A tryptophan lay at the heart of the site on this Collinsella acylphosphatase, between a glycine-rich loop and the terminal phenylalanine, with a hydrophobic stretch of the N-terminal helix extending the surface. A helical minibinder of 79 residues was varied against it, each candidate being made from and compared with the best design so far, called the template. The structures and binding effects described here, however reasonable, were computed and not measured.

Target sequence: MGIFERMMEHARQFERESGIPEEDVERSGRISPCEAELISKLSSTEGAVRLALLFSGSVQGVGFRWTNQELARDRNLTGWVRNLPDGTVDMETQGAAKSVAAHLERLHAYYRRFGSRIWLESFDELPRVEGESDFEVRF

Starting binder: DKLEKLEEKMEEELEKMRRHPVPRTVYRRTRRRVRRFFRRARRVQRRYGVLSDDLLRDIEQHVMNIIILGMAEALRAAR

Structure prediction before any mutation:
Amino acid sequence: MGIFERMMEHARQFERESGIPEEDVERSGRISPCEAELISKLSSTEGAVRLALLFSGSVQGVGFRWTNQELARDRNLTGWVRNLPDGTVDMETQGAAKSVAAHLERLHAYYRRFGSRIWLESFDELPRVEGESDFEVRF
Amino acid sequence: DKLEKLEEKMEEELEKMRRHPVPRTVYRRTRRRVRRFFRRARRVQRRYGVLSDDLLRDIEQHVMNIIILGMAEALRAAR
């Protein structure tokens, strides 16, 4: 099957699978206990935060850095993302706590459709920085 | 130039999409997103030199995802 035909079949699968019950997305949509803790913290946080995040799972070779950049820009989050040699991805993100939580939710929704598991291994809160205006892909 | 070859490959896939019965606006938006992304990728190449095969595969998958989402939008519009 050629590349065009594989892409079209994937698109048809998206349209067939819209409305999938959340229980049926268990393997591709589950969040780590670490991420559950982060979401709880973000829900009770007013204003902006800066976070260091470490992701594992199917996070390299799937456009993860570029997707993070696009989604972050849509929510006025700043920071950066990069691939690490051990197959993980680290990033720093700064912005409204609610926007960070929404970013994570959107990221999982996006990769659930492609069958990629995104697993947050750790997070740390960092001092906020001034004058940062973009979300960059680092190499 | 591996990035140039990848861009040519993706333009061929966009041409196939254009020839399918998709809304003209969906095709144009998809093409615009792909081309904008390659402009960003060229900036990265200029800054860091030759792109690794790993990074090129990541770029390829990202562009394919843009196209897949455009195709899905076209299918929704046809319902």

## Val44Ala

Val44, in the binder's second helix, rested against target Trp66 and Phe139. Its substitution by alanine was predicted to be beneficial, and this candidate became the template. Ala44 only grazed Trp66, so added contact did not explain the gain; a smaller side chain may have eased crowding beside the two rings.

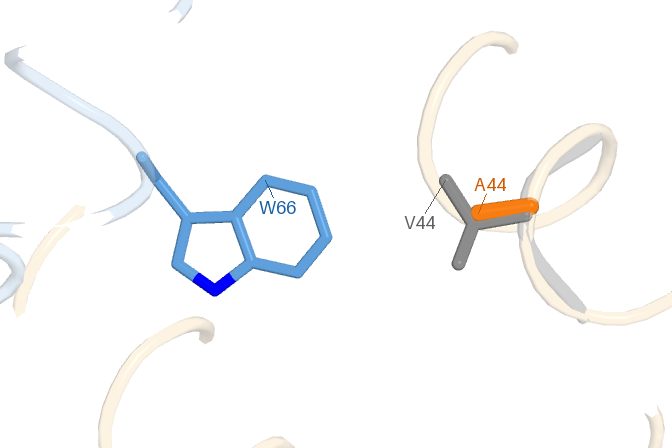
Val44Ala beside target Trp66, with the old binder laid onto the new pose, the old side chain gray, the new one orange and target residues blue. The close-ups each come from a single predicted structure, whose polar contacts are dashed; the text counts only contacts that most of the models share.

## Leu51Glu

Leu51, in a binder loop, made marginal contact with target Phe139. Glutamate left predicted binding essentially unchanged and was not kept. Glu51 found no lasting partner, suggesting that little depended on this position.

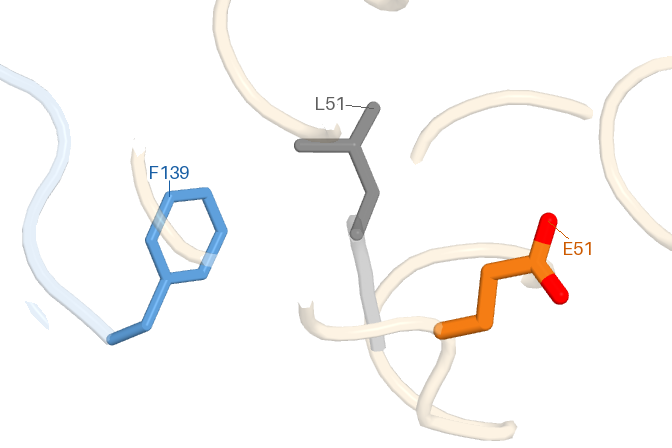
Leu51Glu with target Phe139.

## Leu55Asp

In the binder's third helix, Leu55 lay against target Trp66 and Phe139. The calculation favored aspartate, which was carried forward. Asp55 still touched Phe139 and formed a salt bridge with target Arg65, which binder Asp54 gave up. Binder Ala44 also reached Phe139, while binder Asp58 stopped packing against Trp66. Position 55 probably offered a better place from which to pair a carboxylate with the arginine.

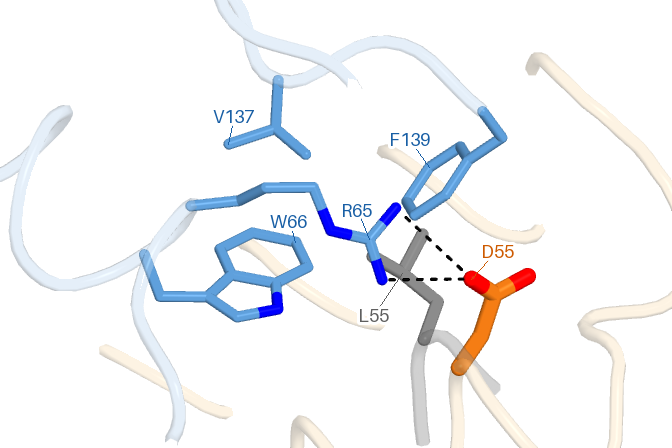
Leu55Asp with target Arg65, Trp66, Val137 and Phe139.

## Ile67Arg

Ile67, further along that helix, contacted target Met7. The arginine candidate underperformed severely in silico and was discarded. Arg67 still met Met7, but binder Glu13 and Ile68 lost touch with target Met7 and Ala11, respectively, and binder Asp58 lost its backbone hydrogen bond to target Gly61. A charge beside this hydrophobic patch may have unsettled the wider interface.

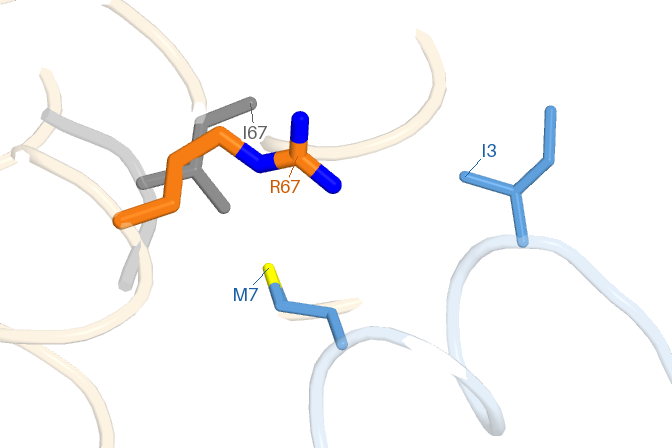
Ile67Arg with target Ile3 and Met7.

## Asp58Leu

Asp58, in the binder's third helix, hydrogen-bonded to the backbone of target Gly61, Val62 and Gly63 and formed a salt bridge with Arg65. Leucine greatly reduced predicted binding, so aspartate stayed. The candidate could not be placed reliably on the target. A carboxylate can accept hydrogen bonds from several backbone amides at once, whereas leucine's side chain accepts none, so the substitution likely removed an anchor.

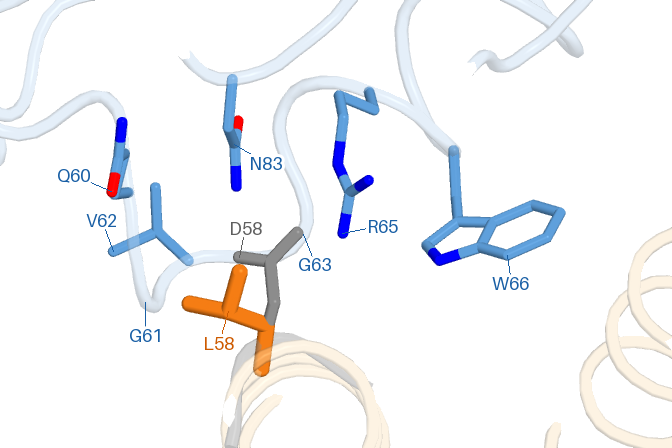
Asp58Leu with target residues including Gly61, Val62, Gly63 and Arg65.

## Tyr48Leu

Tyr48, in the binder's second helix, leaned on target Phe139 and hydrogen-bonded to Glu136. Leucine was disfavored by the calculation and set aside. It preserved the Phe139 contact without the hydrogen bond, and the loss of either that bond or the aromatic ring could have been responsible.

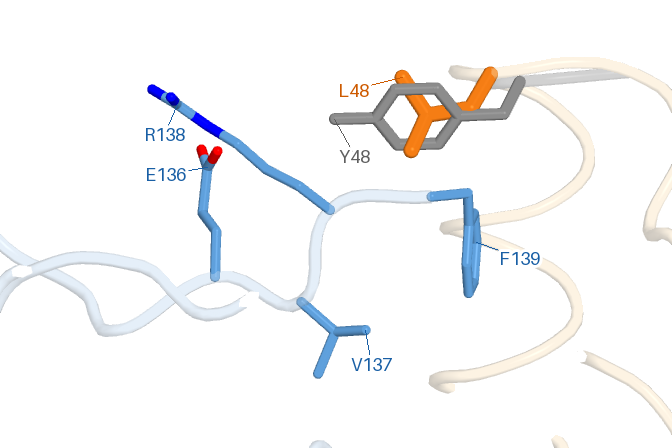
Tyr48Leu with target Glu136 through Phe139.

## Leu75Thr

Late in the binder's third helix, Leu75 spanned target Met8, Ala11, Arg12 and Glu15. Threonine was predicted to be neutral, and the template stood. Thr75 reached only Glu15, which implied that the leucine's broader packing contributed little.

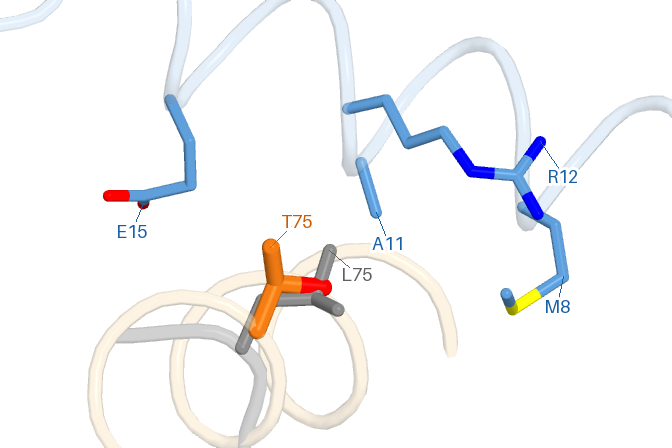
Leu75Thr with target Met8, Ala11, Arg12 and Glu15.

## His62Arg

His62, in the binder's third helix, sat against target Trp66 and Thr67 and hydrogen-bonded to Thr67 and Glu70. By the model, the arginine candidate was less likely to bind, and it was dropped. Arg62 kept the Trp66 contact and the bond to Thr67, but bonded to target Tyr110 in place of Glu70, which paired with binder Arg36. The compact imidazole may have fitted this space better than a long, flexible cation.

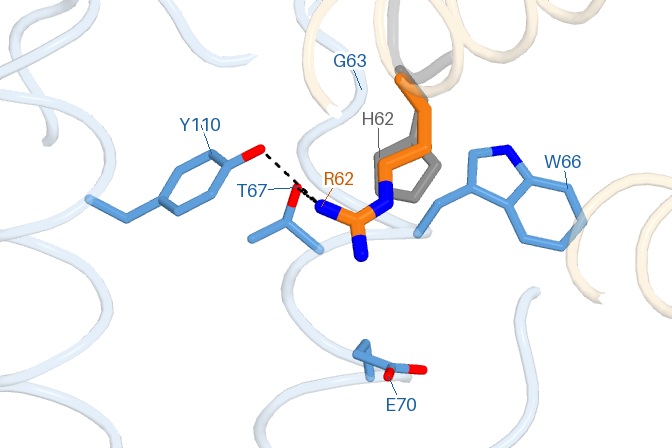
His62Arg with target Gly63, Trp66, Thr67, Glu70 and Tyr110.

## Tyr48His

Binder Tyr48, still engaging target Glu136 and Phe139, was next replaced by histidine. This candidate outperformed the template in silico and succeeded it. Like leucine, His48 touched Phe139 without bonding to Glu136. That bond therefore appeared dispensable, and a flat ring beside Phe139 seemed more important, although the contacts did not show why histidine surpassed tyrosine.

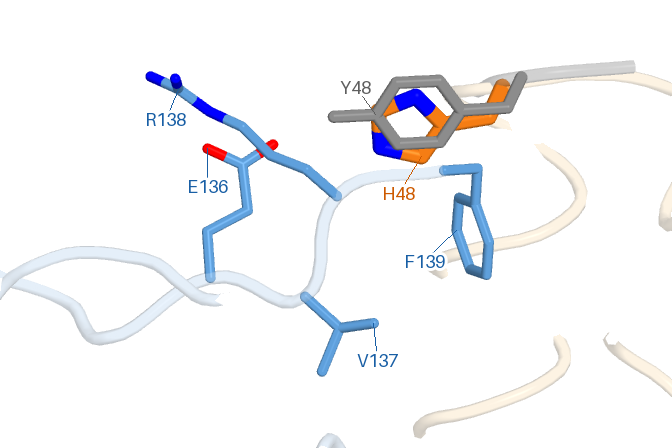
Tyr48His with target Glu136 through Phe139.

## His20Val

His20, in the loop after the binder's first helix, touched target Phe4. The calculation had no clear preference for valine, and histidine remained. Val20 contacted target Met8 instead, perhaps an even trade between nonpolar partners.

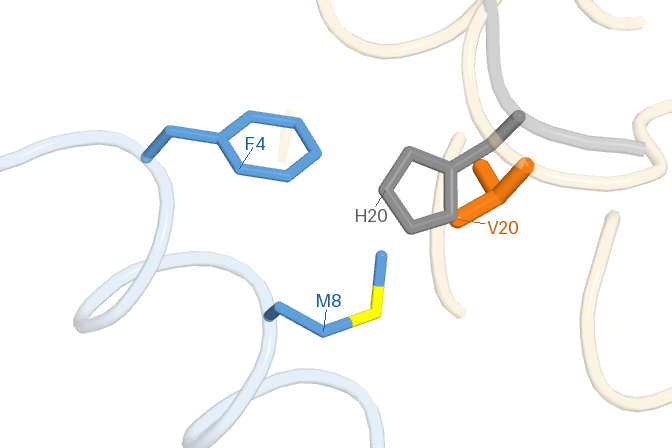
His20Val with target Phe4 and Met8.

## Ile67Tyr

Binder Ile67, the neighbor of target Met7, was changed to tyrosine. Predicted binding was about the same, and the template was retained. Tyr67 held the Met7 contact while binder Glu13 lost it, as had happened with arginine. Tolerance of this large ring suggested that arginine's penalty arose from charge more than bulk.

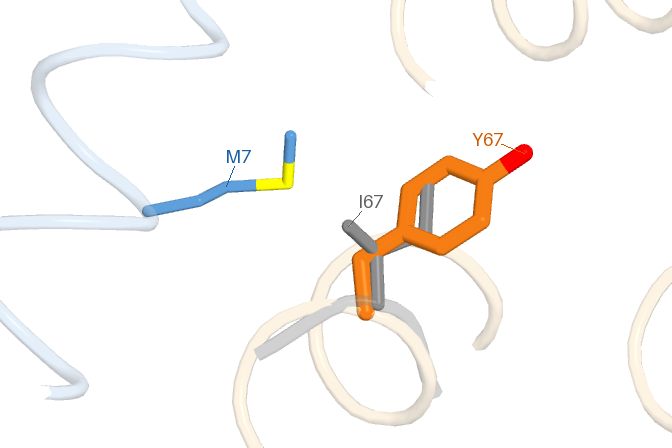
Ile67Tyr with target Met7.

## Lys9Leu

Lys9, in the binder's first helix, lay alongside target Ile3. Leucine was neutral in the prediction and was not adopted. It also touched Ile3, and binder Ala44 gained contact with target Trp66. The aliphatic part of lysine may already have supplied what Ile3 required.

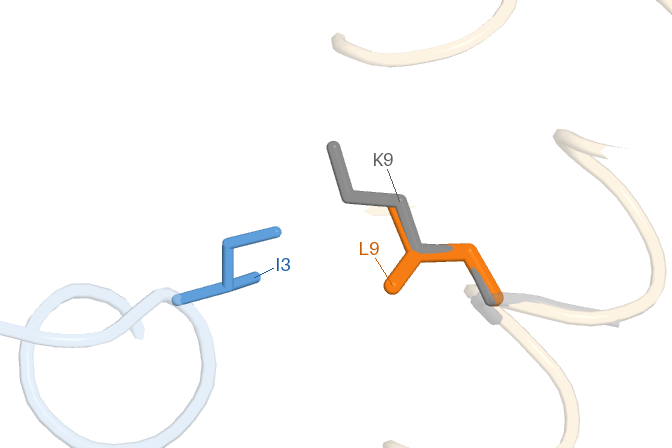
Lys9Leu with target Ile3.

## Glu13Lys

Glu13, in the same binder helix, contacted target Ile3 and Met7 and hydrogen-bonded to the backbone of Phe4. The charge reversal was predicted to be deleterious and was rejected. Lys13 retained only Ile3, and a new salt bridge between binder Arg79 and target Glu15 did not compensate. Losing both packing and the hydrogen bond was the probable cost.

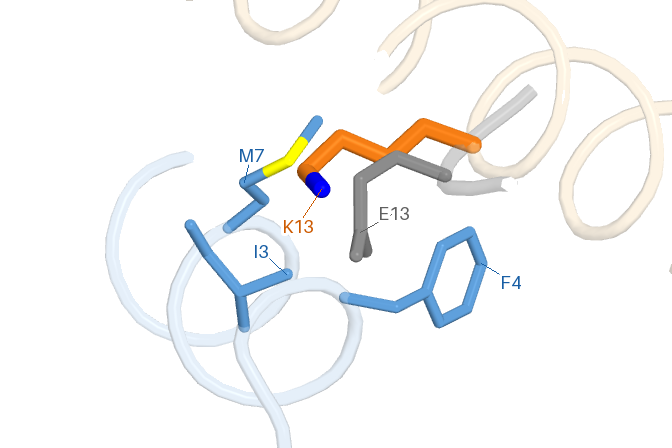
Glu13Lys with target Ile3, Phe4 and Met7.

## Glu13Pro

Proline was then tried in place of binder Glu13 and its links to target Ile3, Phe4 and Met7. The model rated this candidate about as likely to bind, so glutamate stayed. Pro13 nestled against those same residues without the hydrogen bond, and binder Leu75 regained contact with target Met8. Nonpolar packing, which lysine had partly forfeited, apparently could stand in for the bond.

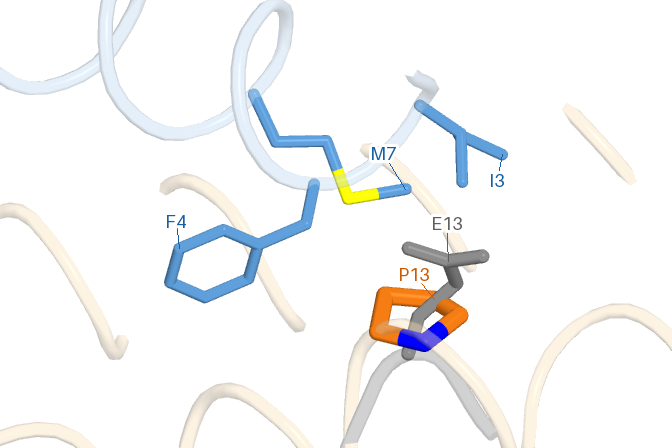
Glu13Pro with target Ile3, Phe4 and Met7.

## Glu13Asp + Arg40Tyr

This candidate shortened binder Glu13, beside target Ile3, Phe4 and Met7, and put tyrosine in place of second-helix Arg40, which lay near the like charge of target Arg73. The pair was strongly disfavored by the calculation, and neither substitution was kept. No dependable bound arrangement emerged. Aspartate may have fallen short of the Phe4 backbone, or tyrosine may have crowded the interface, but their effects could not be separated.

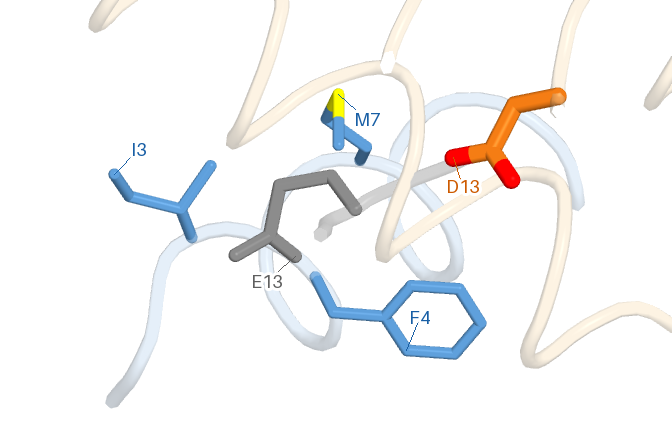
Glu13Asp with target Ile3, Phe4 and Met7, the variant laid onto the earlier design's pose.

## Pro23Leu + Gly70Ala

Neither Pro23, in the binder's second helix, nor Gly70, in its third, had a persistent target contact. With leucine and alanine in their places, predicted binding improved, and the candidate became the template. Leu23 settled against target Phe4 and Met8, whereas Ala70 still had no steady partner. Binder Arg79 took over the salt bridge to target Glu15 from binder Arg76, and binder His20 left Phe4. New hydrophobic packing and steadier helices were both plausible causes, and neither substitution was tested alone.

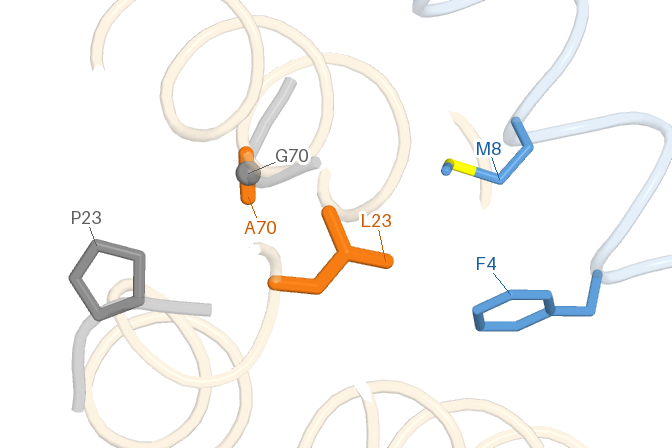
Pro23Leu + Gly70Ala with target Phe4 and Met8, the old binder laid onto the new pose.

## The resulting design and the target's preferences

The best design carried Pro23Leu + Val44Ala + Tyr48His + Leu55Asp + Gly70Ala. It far outperformed the starting binder in silico, and its interface was predicted with confidence.

Final binder: DKLEKLEEKMEEELEKMRRHPVLRTVYRRTRRRVRRFFRRARRAQRRHGVLSDDDLRDIEQHVMNIIILAMAEALRAAR

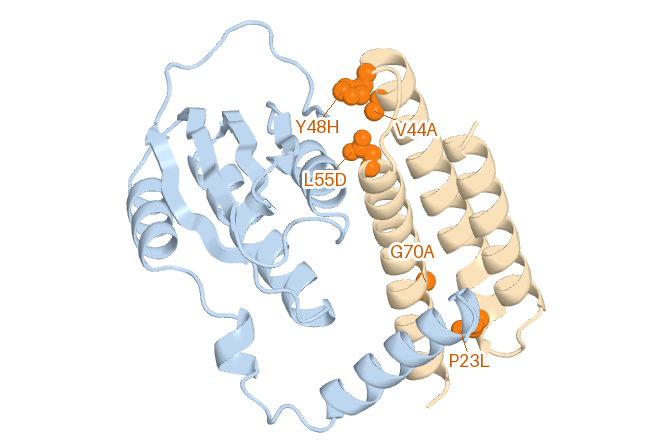
The final complex, with the target pale blue, the binder pale orange and side chains that differ from the start as orange spheres.

The predictions favored a binder whose third helix presented carboxylates at positions 55 and 58, both paired with target Arg65 and the latter bonded to the glycine-rich loop. Around target Trp66 and Phe139, they preferred compact side chains: alanine at binder position 44 and histidine at 48 and 62. Binder Met64, Ile67, Ile68, Leu69, Met71 and Ala72 formed a hydrophobic face against the target's N-terminal helix and Phe114, although of these only position 67 was varied. Leucine at 23 extended that face and was favored together with alanine at 70, while position 13 accepted either a hydrogen-bonding glutamate or a well-packed proline.

The substitutions tried at binder positions 9, 20, 51 and 75 made little predicted difference. The calculations argued most strongly against leucine at 58, arginine at 67 and Glu13Asp + Arg40Tyr, and also against lysine at 13, leucine at 48 and arginine at 62.